# Binder replacements against *Haemonchus* fatty-acid and retinol-binding protein 1

The target is fatty-acid and retinol-binding protein 1 from *Haemonchus*.

Target sequence: MVRYTIPIVASLSFAFVAGFTDIPPDFKSVFPQHLHSFIGGLSESDKNILRDVAKNYDKYGSHEKVMAAIKEKSPELAEKVEHHYQMLMEKIKKLPPPAETFIMELWQTVRKTYIEAISGHKPTPDQLKAKGEQIISKYDALPESAKADLEKNFPYITKMMKDKDLPAKLAALPLN

Starting minibinder: VSPAARRALRAFFALLAAGFEGPPEGYDPDDPDQPPEDELADRFWELFDRLLRELAEALREERQ

Backbone model:
């Protein structure tokens, strides 16, 4: 259990703010309102803090260290980030254990891939393809009830897991 | 890794992470007035595709 508590929210908040400041209006209907509210409530100072932490994300080993770094610069921002994190964790906790484990492992794989890329260890196309094959294999091995709960709560992820072309699409990503 | 490539990688990571947020609050796929689940997911992945093409262009320009 403890090894699966790596923060999803901190990574999401850093990456989104660092790459985009607003969600395009045409896609407002596909994201939850609390995400729009969180992003829209960030000052430029808040965004700069999150960008700075995101630049050094590979230096933090835990959610607690990421949150401590944010809190040192802005206790108010750290509270907002923690609240967003708890909202997502409550959604994940409602999943049956096999589905919860899958989501946490998927997120950890995504996070690790990001850290490797920003550290100069860019994954090769073959490595990305293999990651896609492994993720789909784990998804397919889940009980049908766990798949149903994942589909209800994480439809974007489950759509991707059902795409037989996903490994090839990952290999074609322009990360090189 | 250049600053532009790092920004592009962060944007790519943000798109993947946004997929974990799930649908809007109160989304009910059984509601006939709401889009079907497949259609909602297709809209999300259309956004992903558009931003991925922008990322690819930015990375290509950096290497020029």
């Amino acid at each position: 259990m403890v090894r699966y508590t790596i923060p999803i929210v901190a990574s999401l908040s850093f990456a989104f703010v660092a790459g985009f400041t607003d969600i395009p209006p045409d896609f407002k209907s596909v994201f939850p309102q609390h995400l729009h509210s969180f992003i829209g409530g960030l000052s430029e100072s808040d965004k700069n803090i999150l960008r700075d932490v995101a630049k050094n994300y590979d230096k933090y080993g835990s959610h607690e260290k990421v949150m401590a770094a944010i809190k040192e610069k802005s206790p108010e921002l750290a509270e907002k980030v923690e609240h967003h994190y708890q909202m997502l964790m409550e959604k994940i906790k409602k999943l049956p254990p096999p589905a919860e484990t899958f989501i946490m492992e998927l997120w950890q794989t995504v996070r690790k891939t990001y850290i490797e890329a920003i550290s100069g260890h860019k994954p090769t196309p073959d490595q990305l393809k293999a990651k896609g094959e492994q993720i789909i294999s784990k998804y397919d091995a889940l009980p049908e009830s766990a798949k149903a709960d994942l589909e209800k709560n994480f439809p974007y992820i489950t759509k991707m897991m059902k795409d037989k072309d996903l490994p090839a699409k990952l290999a074609a990503l322009p990360l090189n | 890794v250049s600053p532009a490539a790092r920004r592009a990688l962060r944007a790519f990571f943000a798109l993947l992470a946004a997929g974990f947020e799930g649908p809007p609050e109160g989304y009910d796929p059984d509601d006939p007035d709401q889009p079907p689940e497949d259609e909602l997911a297709d809209r999300f992945w259309e956004l992903f595709d558009r931003l991925l093409r922008e990322l690819a262009e930015a990375l290509r320009e950096e290497r020029q």

All structures and outcomes here are computed predictions, and binding has not been measured.

## A14F + E46K

In the starting binder, the initial baseline, A14 in the first helix touches target F16, and E46 in the second touches target F27. The mutant ranks worse. It has no reliable placement on the target, leaving both the added bulk and the charge reversal as possible causes.

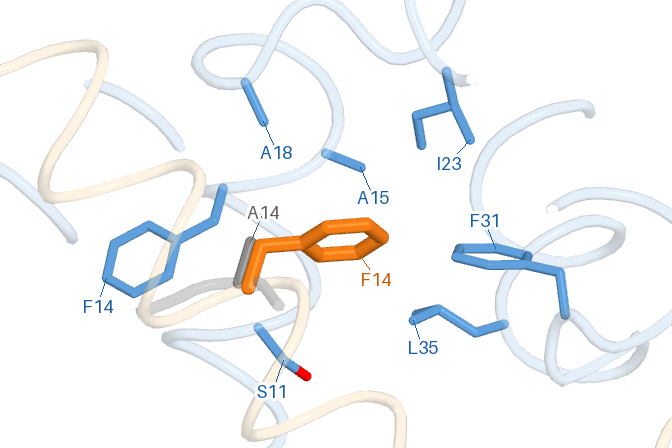
A14F near target A15, A18 and F31, with the old side chain gray, the new one orange and target residues blue. Each close-up shows one of several predicted models, with close polar atoms joined by dashes; the text goes by what most predictions agree on, which may be fewer bonds.

## P24M + E25Y

In the binder's loop, P24 rests on target S29, V30 and F31, while E25 hydrogen-bonds to target Q33 and H34. Predicted binding is far weaker, and the binder's position becomes uncertain. Losing either proline's rigidity or the carboxylate could unsettle the loop.

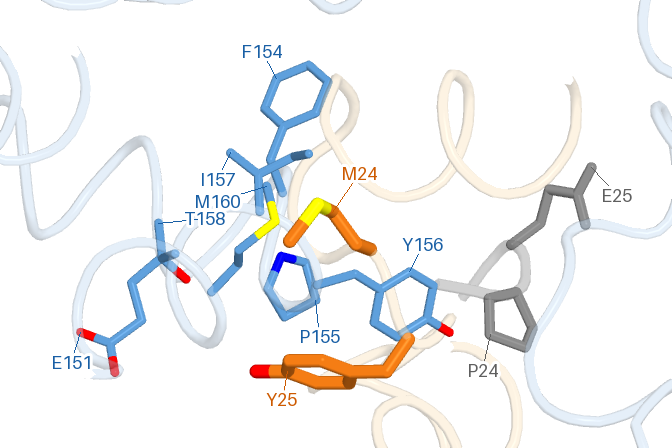
P24M + E25Y overlaid on the earlier pose, near target F154, P155 and Y156.

## R10I + P24V

Binder R10, in the first helix, lies against target A54 and Y114, and P24 meets target S29 to F31. This pair is predicted to be deleterious. No dependable pose emerges. Proline loss is common to this mutant and the previous one, but neither isolates it.

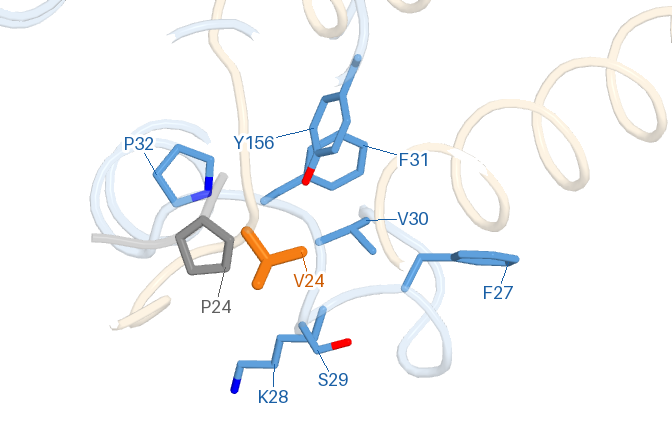
P24V overlaid on the earlier pose, beside target S29, V30 and F31.

## G19A

Binder G19, late in the first helix, only grazes target Y156 and I157. Alanine ranks better and enters the baseline. Its contacts remain marginal, while elsewhere binder R50 gains a salt bridge to target D26. Since alanine favors helices more than glycine does, the benefit may lie in a steadier binder.

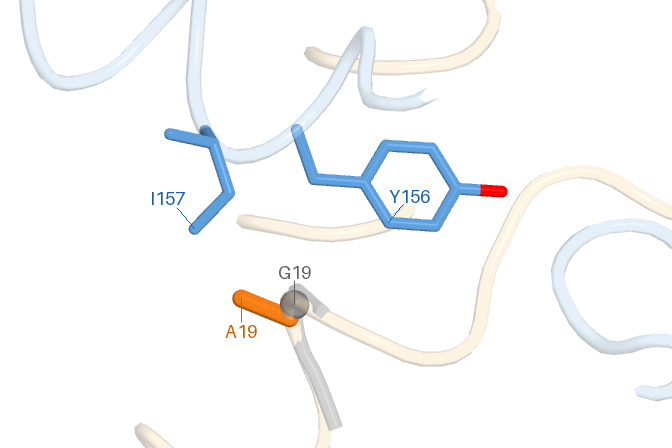
G19A beside target Y156 and I157.

## P23I + E37R

The binder's loop residue P23 touches target P155, and E37, in the second helix, sits against the like-charged target E151. The mutant ranks far worse, with no clear binding arrangement. Arginine could in principle pair with E151, but any such benefit fails to rescue this combination, which also removes a loop proline.

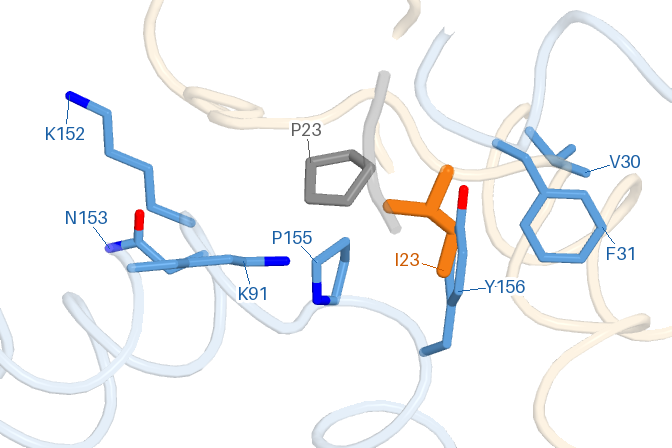
P23I overlaid on the earlier pose, near target P155 and Y156.

## E21Y

At the end of the binder's first helix, E21 touches target L35 and hydrogen-bonds to target H84 and, through its backbone, K91. Predicted binding is weaker with tyrosine. The ring contacts target P32, H34, L35 and L88, but those hydrogen bonds disappear, as does the one from binder E25 to H34. The new packing apparently cannot offset the disturbance.

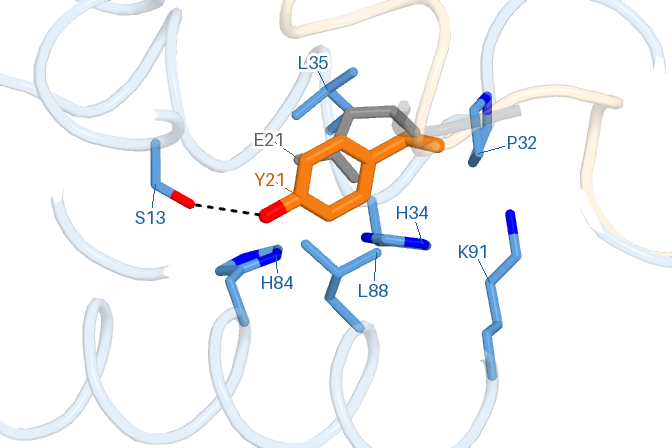
E21Y among target H34, L35, H84 and L88.

## R6E

Binder R6, early in the first helix, touches target I118 and hydrogen-bonds to the backbones of target K55 and I118. The charge reversal is predicted to be neutral, and the baseline keeps arginine. Glutamate makes no lasting target contact, suggesting that the original interactions contribute little.

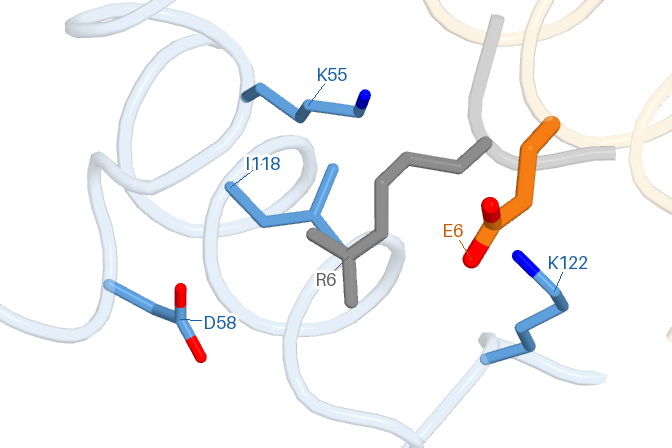
R6E near target K55, I118 and K122.

## A17V

Binder A17, in the first helix, fits against target L12 and W107. With valine, the design ranks far worse. The W107 contact survives, but the L12 contact is lost. A branched side chain probably fits this site poorly, and valine is also less suited to a helix.

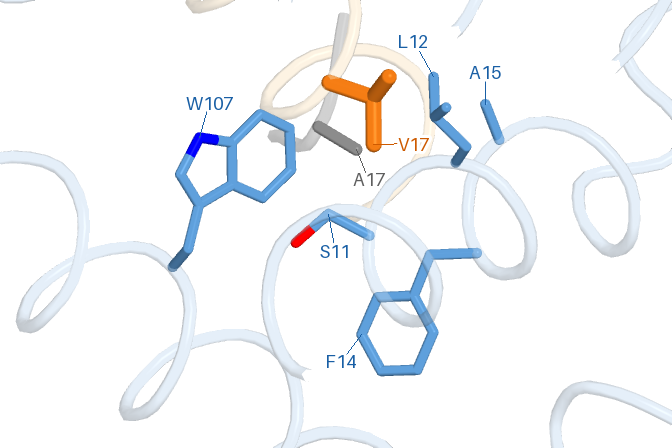
A17V near target L12 and W107.

## V1M + R10D

The binder's terminal V1 has no steady partner, while R10 now lies against target A18, A54, K55 and Y114. Predicted binding is stronger, and both replacements are carried forward. M1 brushes target A117 and K122, while D10 and binder R6 both gain hydrogen bonds to Y114. A short polar residue may suit the tyrosine hydroxyl, although methionine's share cannot be separated.

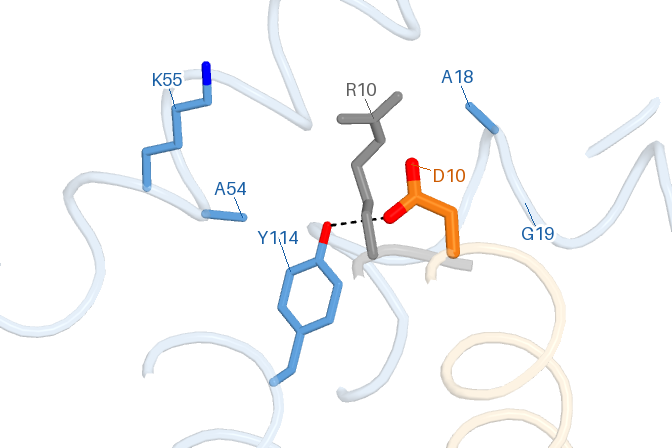
R10D near target A54, K55 and Y114.

## A19Y + W45E

Binder A19 skims target F154, Y156, I157 and M160, and W45, in the second helix, covers target K159, M160 and D163. The pair is predicted to be strongly deleterious. Y19 packs against Y156, I157 and M160, but E45 retains only K159, and binder A14 loses target G19 and F20. Tyrosine may displace the first helix, or glutamate may be unwelcome near D163.

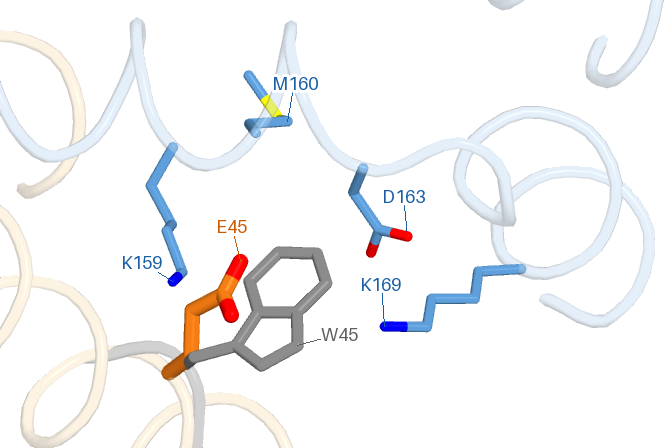
W45E near target K159, M160 and D163.

## F13E + E37F

In the binder's first helix, F13 contacts target F16, V110, T113 and Y114, while E37 lies at the fringe of target E151 and P155. The mutant ranks worse. The binder shifts, with E13 forming a salt bridge to target R51 and a hydrogen bond to Y114, and F37 meeting target P155 and Y156. Giving up the aromatic packing on V110 and T113 plausibly outweighs these gains.

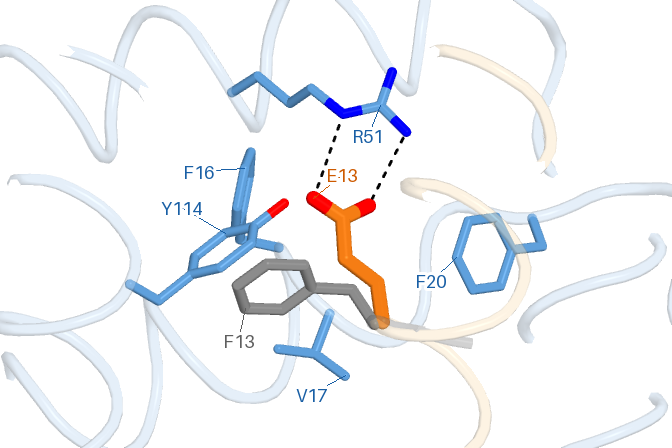
F13E near target F16, R51 and Y114, with the old binder overlaid on the new pose.

## L16V + A18V

Within the binder's first helix, L16 touches target V110, and A18 touches target F20 and F31. Predicted binding weakens. V16 keeps V110, but V18 holds only F31, and binder F13 loses target F16. As at position 17, branching near the backbone may disturb a closely fitted helix.

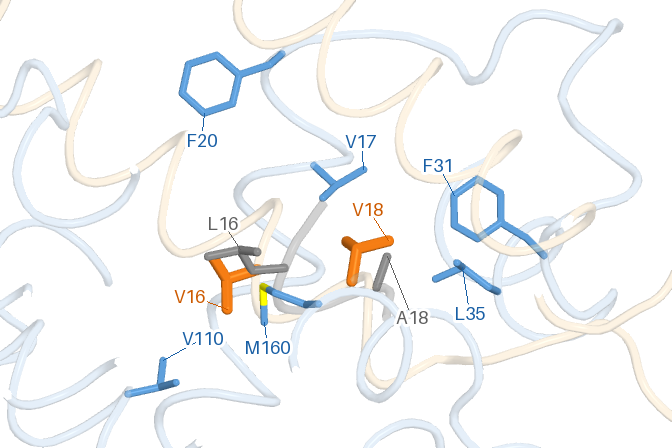
L16V + A18V near target F20, F31 and V110.

## F44R

Binder F44, in the second helix, packs against target F31, Y156 and M160. Arginine is predicted to be highly deleterious, and the complex has no well-defined pose. The likely cause is a charge placed in a hydrophobic cluster that suits an aromatic ring.

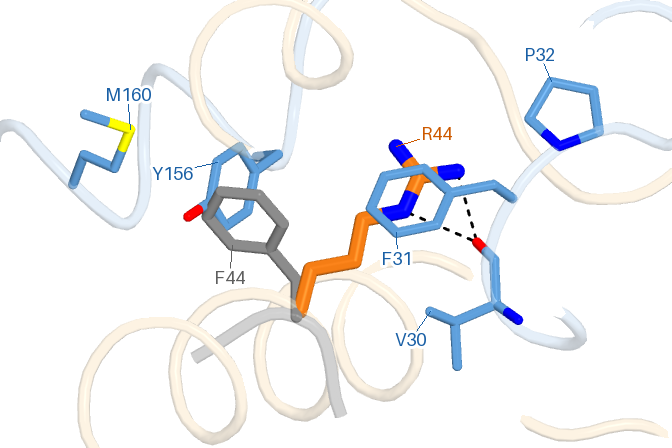
F44R near target F31, Y156 and M160.

## E25D + W45K

Binder E25 touches and hydrogen-bonds to target H34, and W45 lies across target K159, M160 and D163. This mutant ranks better and becomes the baseline. D25 keeps the H34 bond and adds packing on target P32 and bonds to the backbones of Q33 and H34. K45 preserves tryptophan's contacts and forms a salt bridge with D163, despite the nearby target K169. Either may help, but tryptophan is evidently dispensable.

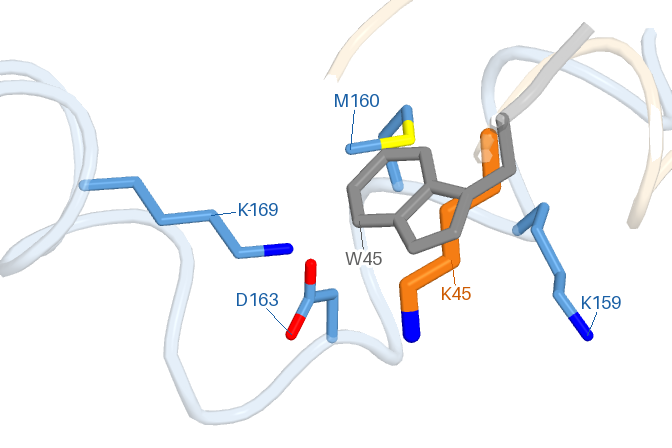
W45K among target K159, M160, D163 and K169.

## F44L + E46Y

Binder F44 sits against target F31, Y156 and M160, whereas E46 only brushes target F27. Predicted binding is much weaker. Y46 packs on F27, but L44 no longer reaches M160. Together with F44R, this suggests that position 44 needs the size of the ring as well as its hydrophobicity, though tyrosine may share the cost.

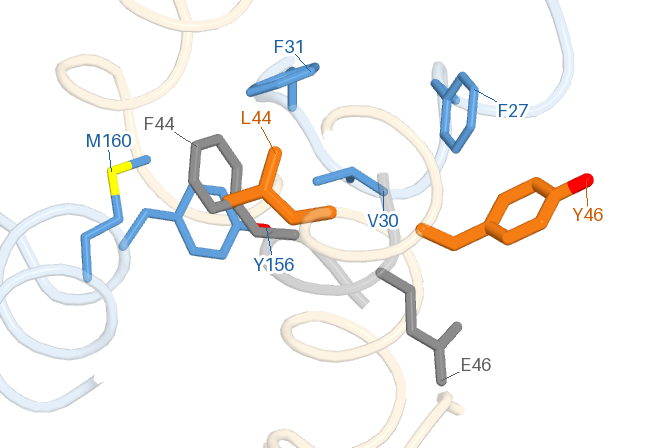
F44L + E46Y near target F27, F31, Y156 and M160.

## L52I + A56F

Further along the binder's second helix, L52 contacts target K169 and L173, and A56 grazes target L173 and P174. The combination ranks worse. F56 spreads over target A172, L173 and P174, while I52 loosens its hold and binder R63 loses a hydrogen bond to the P174 backbone. The ring may push the helix away, or isoleucine may simply fit less well.

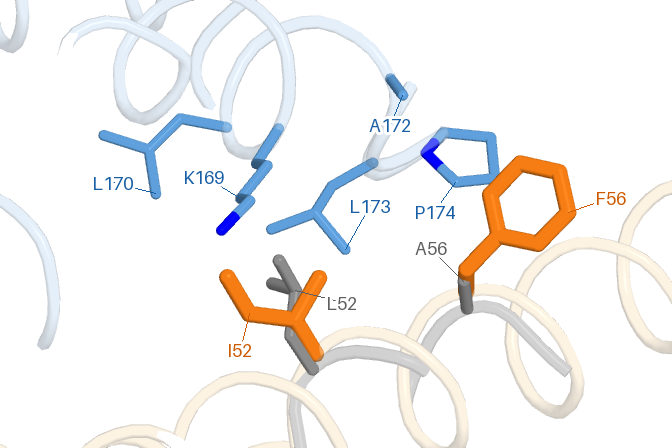
L52I + A56F near target K169, L173 and P174.

## E37Q + A41T

In the binder's second helix, E37 touches target P155 and A41 touches target K159. The pair is predicted to be beneficial and joins the baseline. Q37 keeps P155, while T41 reaches target P155 and Y156 as well as K159. Fuller packing may account for the gain, as may removing a negative charge near target E151.

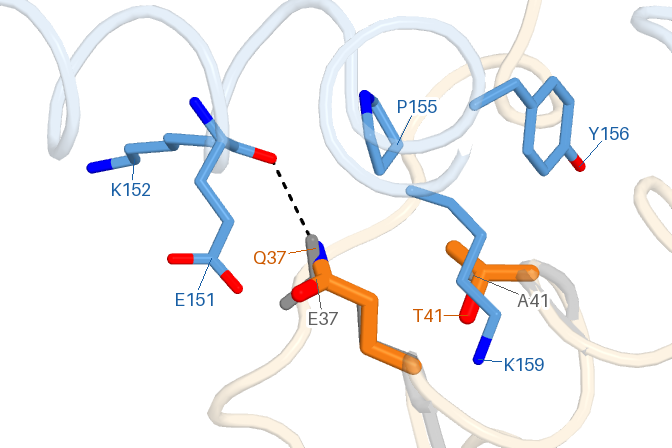
E37Q + A41T near target E151, P155, Y156 and K159.

## E21M + R43E

Binder E21 touches target P32 and L35 and hydrogen-bonds to H34, H84 and K91. Binder R43, in the second helix, touches target F27 and bonds to the D26 backbone. Predicted binding is essentially unchanged, so the baseline stands. M21 packs on target L35 and L88, E43 meets target V30, and binder D25 loses its bonds to the Q33 and H34 backbones. Flexible methionine may repay the lost polar contacts better than tyrosine does, although R43E complicates the comparison.

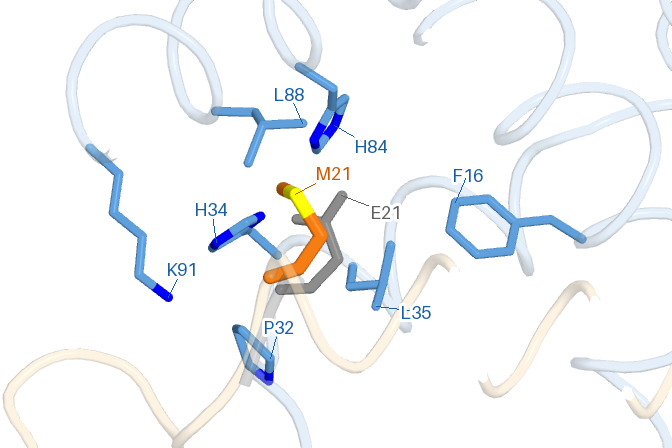
E21M among target H34, L35, H84 and L88.

## The resulting design

The best design carries V1M + R10D + G19A + E25D + E37Q + A41T + W45K. It ranks far better than the start, and its interface is predicted with confidence.

Final sequence: MSPAARRALDAFFALLAAAFEGPPDGYDPDDPDQPPQDELTDRFKELFDRLLRELAEALREERQ

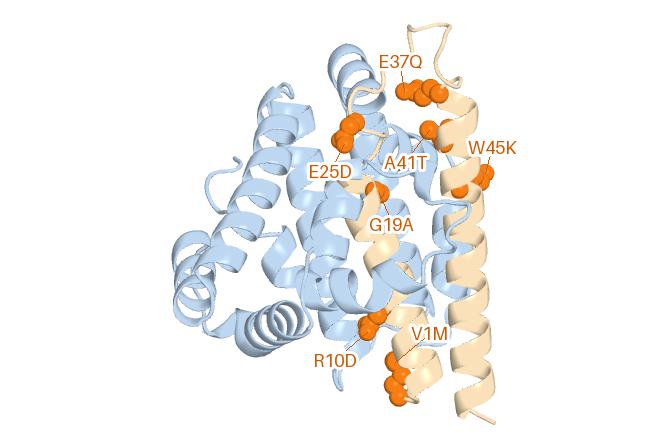
The final complex, with the target pale blue, the binder pale orange and the replaced side chains as orange spheres.

## What the target favors

The predictions favor a hydrophobic core with aromatic anchors: binder F44 against target F31, Y156 and M160, and probably F13 against target V110, T113 and Y114. Binder F20 packs against target I103, L106, W107, F154 and I157, but its importance is untested. Alanine is preferred to valine at binder position 17 and to glycine at 19. Paired replacements also tentatively support alanine at 14 and 18, leucine at 16 and 52, and the loop prolines at 23 and 24.

Around this core, the favored binder has short acidic residues at 10 and 25, facing target Y114 and H34, glutamine and threonine at 37 and 41 near target P155, and lysine at 45 near target D163. These preferences all come from pairs. Binder position 6 tolerates charge reversal, and 21 accepts glutamate or, alongside R43E, methionine.

The predictions argue against charging the aromatic anchors, putting branched or bulky residues on the close-fitting face of the first helix, and trading the hydrogen bonds of binder E21 for a tyrosine ring.